# Binder variants against the RQC P-site tRNA stabilizing factor

The target was the RQC P-site tRNA stabilizing factor from Bacillota.

Target sequence: MRLDKYLKTARILKRRTVSKELADQQRVYVNGKVAKPSTDVKIGDEIRVLFGYRELSVRVLMLQKQVNKNDAALMFEVLEEKIIKKDAPNNG

Starting minibinder sequence: HLKVEVKETGNKLMMRAPGFKLVFMRDSDGVAQATIFRDGKPLPYQVDEKASKAEFKKMMKEFKALFLAEARAAQ

Here is the predicted structure of the unmutated complex.
Amino acid sequence: MRLDKYLKTARILKRRTVSKELADQQRVYVNGKVAKPSTDVKIGDEIRVLFGYRELSVRVLMLQKQVNKNDAALMFEVLEEKIIKKDAPNNG
Amino acid sequence: HLKVEVKETGNKLMMRAPGFKLVFMRDSDGVAQATIFRDGKPLPYQVDEKASKAEFKKMMKEFKALFLAEARAAQ
């Protein structure tokens, strides 16, 4: 399944503006590698998403194509969630 | 004793046991998908096919039994 479709279907990202910002901003990683909207996603893959000052890591549990709002959270398992805004950004 | 958590509705089944997870759902198009995970890795027990509600219910019973067998064998 395409990464952009997966993220929309699982409702991990906000619906309408996901694909172009992901590609242009290097904000999504699949299994530790920078991903494109067209990247193929498989069950068991680990996806890391950067939301400005938030970072979310999930494992792909399902590749369902049509999932309602109440069931979208079943498509993934949260591995880690981190808030970046609190950190001092000047340390390299 | 094996500790098993079960969440079940008419369109979904989730099960958890030590080191194991089952996710099974029938989507709005009638596609049923199931996977059993061991330590975060999918096992080769997979479903990805159209199923009626009755067929899905039968599949849920079968996957419950399969999940329990796998989780018990790992003890």

All structures and binding effects described here were computed, and none was measured.

1. The first round combined D27S/G40I. In the starting binder, D27 on strand 3 rested against target Q64, and loop residue G40 grazed target R59. Predicted binding was essentially unchanged, so the start remained the working design. I40 packed against R59 and binder Q33 gained a hydrogen bond to the Q64 backbone, but S27 scarcely reached the target, so gains and losses may have cancelled.

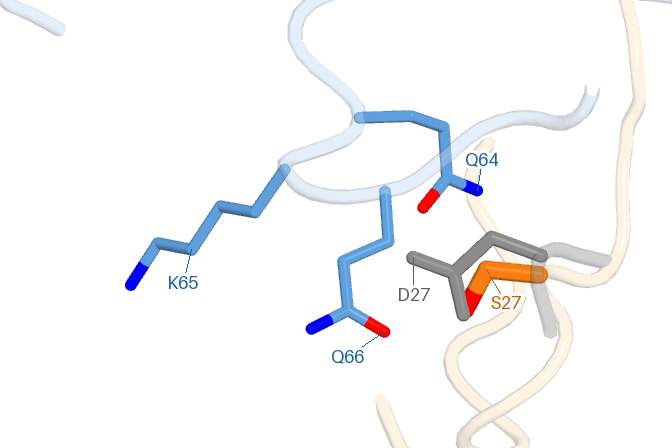
D27S, with the old side chain in gray, the new one in orange and target Q64, K65 and Q66 in blue. Throughout, dashed lines are the polar contacts of just the one model drawn; only those that persist from model to model count as bonds in the text.

2. Q33H replaced a strand 4 glutamine that lay against target M62, L63 and Q64 and hydrogen-bonded to the L63 backbone. The predicted effect was strongly negative. No reliable complex emerged; a rigid ring probably could not reproduce the reach and bonding of the flexible amide.

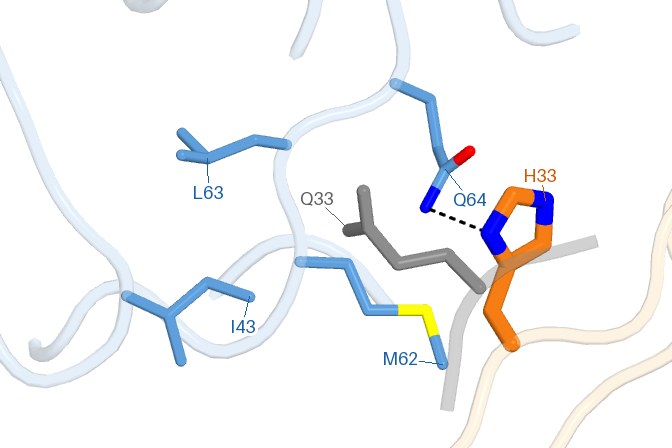
Q33H beside target I43, M62, L63 and Q64.

3. M14Y/D27H altered a strand 2 methionine touching target L74 and the aspartate touching target Q64. The calculation heavily disfavored the pair and left its placement uncertain. Either ring may have crowded the interface, but their effects could not be separated.

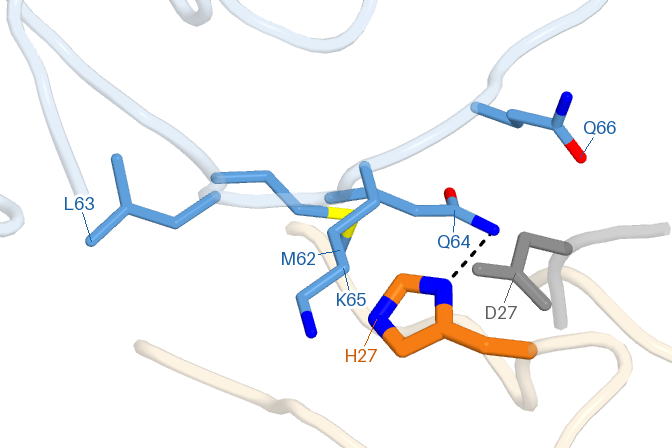
D27H alongside target residues M62 to Q66.

4. In S28Y/F37L, the original loop serine brushed target Q66, while the strand 4 phenylalanine covered target I43 and L61. Predicted binding was weaker, with no dependable binding geometry. Leucine may have covered that hydrophobic patch less fully, although the tyrosine could also have been responsible.

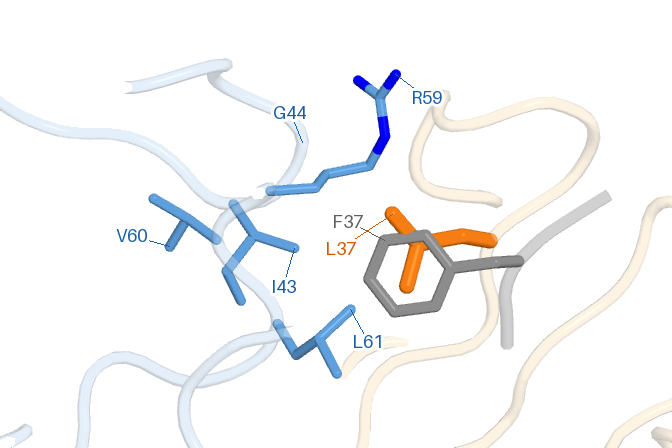
F37L near target I43, R59 and L61.

5. D27Q/F37P changed the aspartate beside target Q64 and the phenylalanine on target I43 and L61. The variant was far inferior by the score and could not be docked with confidence. Proline removes both the aromatic surface and a backbone hydrogen-bond donor from strand 4, a plausible cause that this pairing did not isolate.

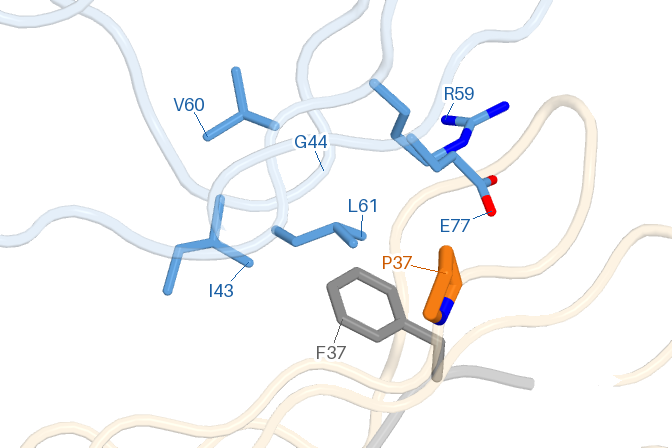
F37P with target I43, R59, L61 and E77.

6. Q33V put a short, branched side chain in place of the glutamine bonded to the backbone of target L63. Predicted binding was much weaker, and no convincing arrangement was found. Valine generally suits strands, but its side chain cannot hydrogen-bond, which probably mattered more here.

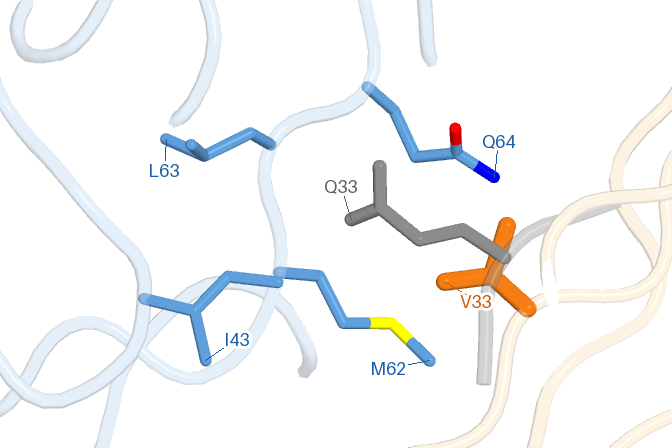
Q33V facing target M62, L63 and Q64.

7. F37Y added a hydroxyl to the binder ring lying on target I43 and L61. The predicted effect was large and negative. The complex was too uncertain to inspect, but the site may have lacked room or a polar partner for the hydroxyl.

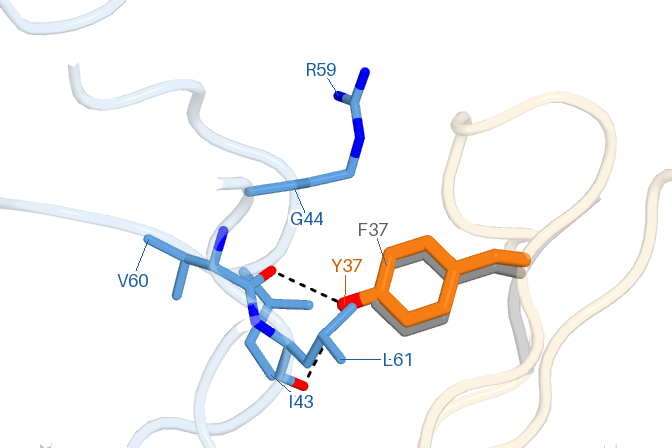
F37Y next to target I43, R59 and L61.

8. D29E lengthened a loop residue that only skimmed target Q66. The predicted effect was neutral, and the working design was still the starting sequence. The glutamate did pack against Q66, but this contact apparently added little.

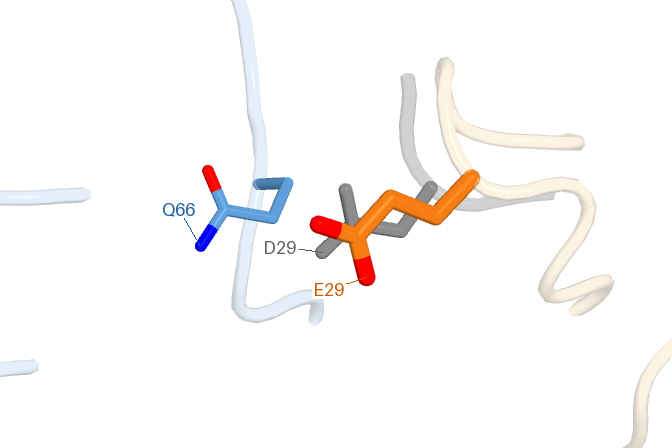
D29E and target Q66.

9. K21L/S28Q replaced a strand 3 lysine, which touched target L61 and formed a salt bridge with target E77, and the serine near target Q66. The modelled interface improved, and both replacements entered the working design. L21 gave up the salt bridge but stayed on L61, while Q28 packed against Q66 and their backbones formed a hydrogen bond. A better hydrophobic match, a closer loop or both could explain the gain.

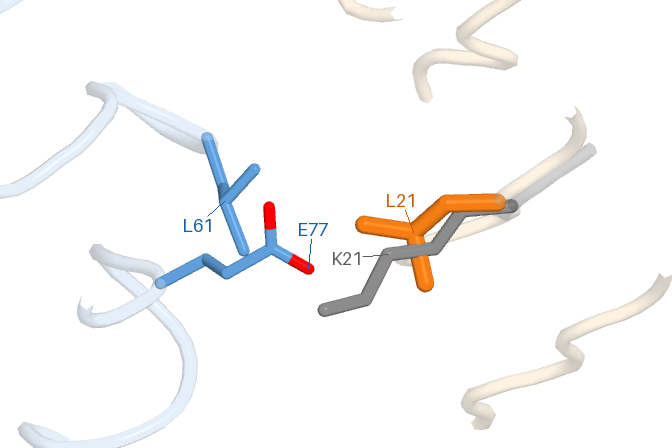
K21L with target L61 and E77.

10. V31I/Q33D changed two strand 4 residues: the valine whose backbone bonded to target Q64, and the glutamine spanning target M62 to Q64. The pair was strongly disfavored by the calculation and yielded no trustworthy complex. Aspartate is shorter than glutamine and, when charged, cannot donate a hydrogen bond, so it probably suited the target backbone poorly. This round alone could not exclude a cost from isoleucine.

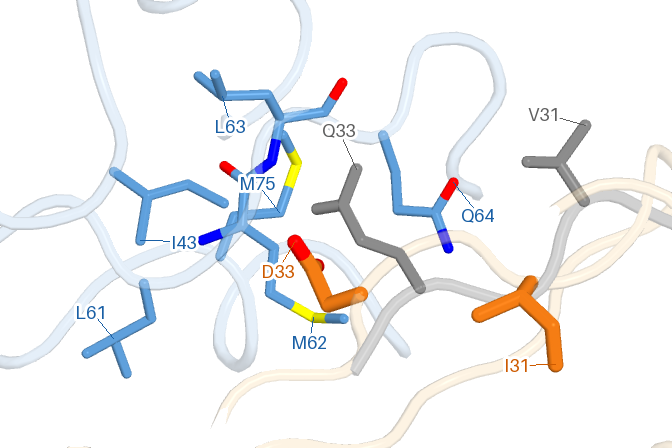
V31I/Q33D laid onto the earlier design's pose, near target M62, L63 and Q64.

11. D27N exchanged an acid for an amide at a position that now touched target Q64 and Q66. Predicted binding was stronger, and the replacement was kept. N27 hydrogen-bonded to Q64 and to the Q66 backbone, probably helped by gaining a donor group with little change in size. Binder Q33 also gained a bond to the Q64 backbone. These bonds apparently outweighed the packing lost by binder M25, D29 and Q33 against target Q64, Q66 and M62, respectively.

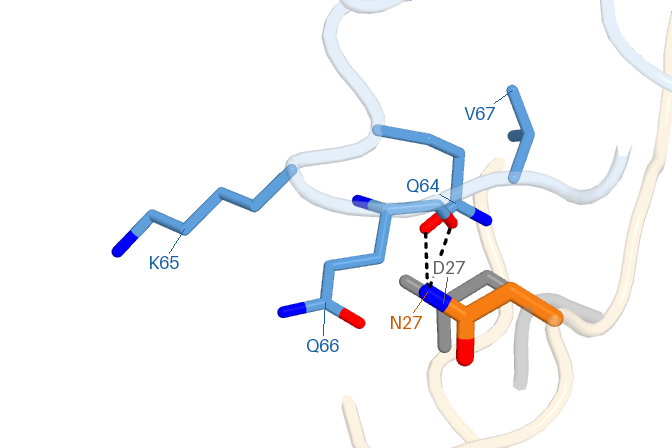
D27N alongside target residues Q64 to V67.

12. N27S/Q33Y removed the asparagine bonded to target Q64 and Q66 and the glutamine bonded to the backbone of target L63 and Q64. Predicted binding fell far below that of the working design, and the binder had no well-defined position. Serine may have been too short and tyrosine too bulky to preserve those bonds.

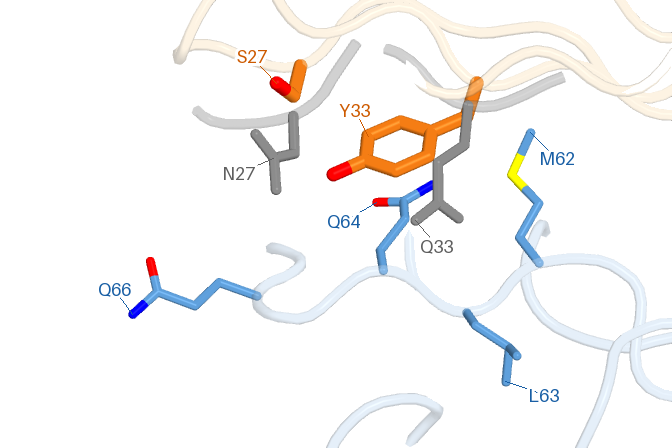
N27S/Q33Y with target M62, L63, Q64 and Q66.

13. Q33I changed only the glutamine that held the backbone of target L63 and Q64. The modelled interface deteriorated sharply. I33 packed against target M62 and Q64 but made neither hydrogen bond. Binder M25 also lost its backbone bond to Q64 and its contact with target V67, and binder N27 no longer packed against Q64. The glutamine therefore seemed to help align the neighboring contacts.

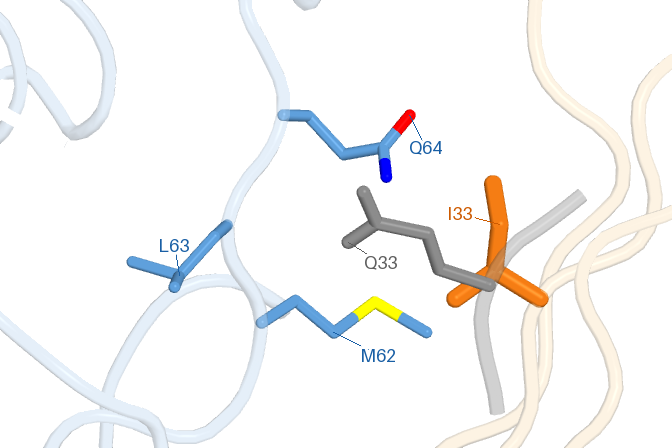
Q33I beside target M62, L63 and Q64.

14. V31I, alone this time, enlarged the residue whose backbone bonded to target Q64. The variant was about level by the score and was not retained. The bond persisted, as might be expected of a main-chain interaction, which pointed to Q33D as the main liability in round 10.

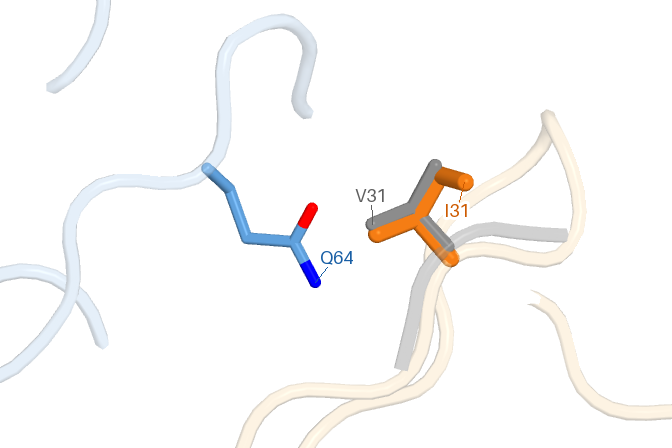
V31I and target Q64.

15. N11K/V23W replaced a loop asparagine hydrogen-bonded to target D71 and a strand 3 valine nestled against target L61, M62 and L74. The predicted effect was strongly negative, and the binding mode was unresolved. Tryptophan may have overfilled the hydrophobic site, though losing the asparagine could also have contributed.

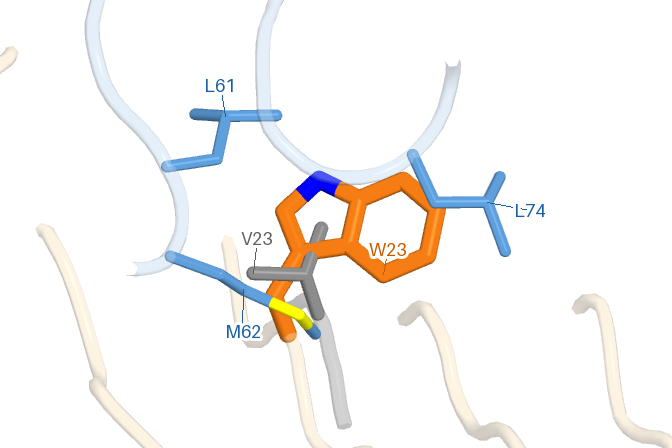
V23W among target L61, M62 and L74.

16. E5T/V23P changed a strand 1 glutamate with no persistent target contact and the same valine on target L61, M62 and L74. The calculation favored the pair, and both replacements were adopted. T5 likewise made no steady contact, and P23 kept only L61. These contacts did not explain the gain, and neither replacement was tested alone.

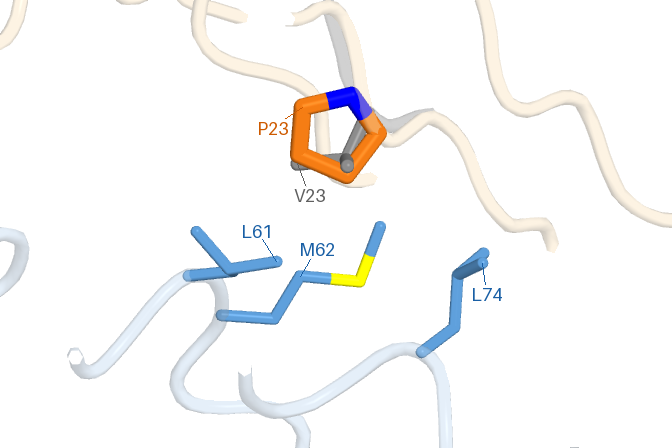
V23P among target L61, M62 and L74.

The best design carried E5T/K21L/V23P/D27N/S28Q. Its interface was confidently modelled, and its predicted binding was far stronger than that of the start.

Final sequence: HLKVTVKETGNKLMMRAPGFLLPFMRNQDGVAQATIFRDGKPLPYQVDEKASKAEFKKMMKEFKALFLAEARAAQ

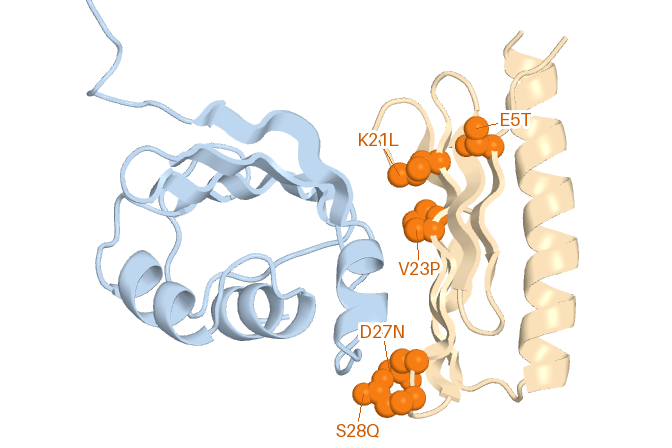
The whole final complex, with the target in pale blue, the binder in pale orange and side chains that differ from the start as orange spheres.

Overall, the predictions favored a binder that hydrogen-bonded to the target's L63 to Q66 loop through neutral amides, with glutamine at binder position 33 and asparagine at 27. Backbone bonds from binder M25 and V31 to target Q64 accompanied these, and position 31 accepted isoleucine as well. Nearby, the favored design met target I43 and L61 with phenylalanine at 37, and L61 with compact nonpolar residues at 21 and 23. Binder L21 was supported only together with Q28, which touched target Q66 and V67, and binder P23 only together with T5.

The final model also placed binder M14 and M25 on target L74, binder N11 and K12 at target D71, and binder R16 in a salt bridge with target E77, although none of these was tested singly. The predictions argued against replacing Q33 or adding a hydroxyl to F37. Less certainly, because the replacements came in pairs, they disfavored leucine or proline at binder position 37 and tryptophan at 23.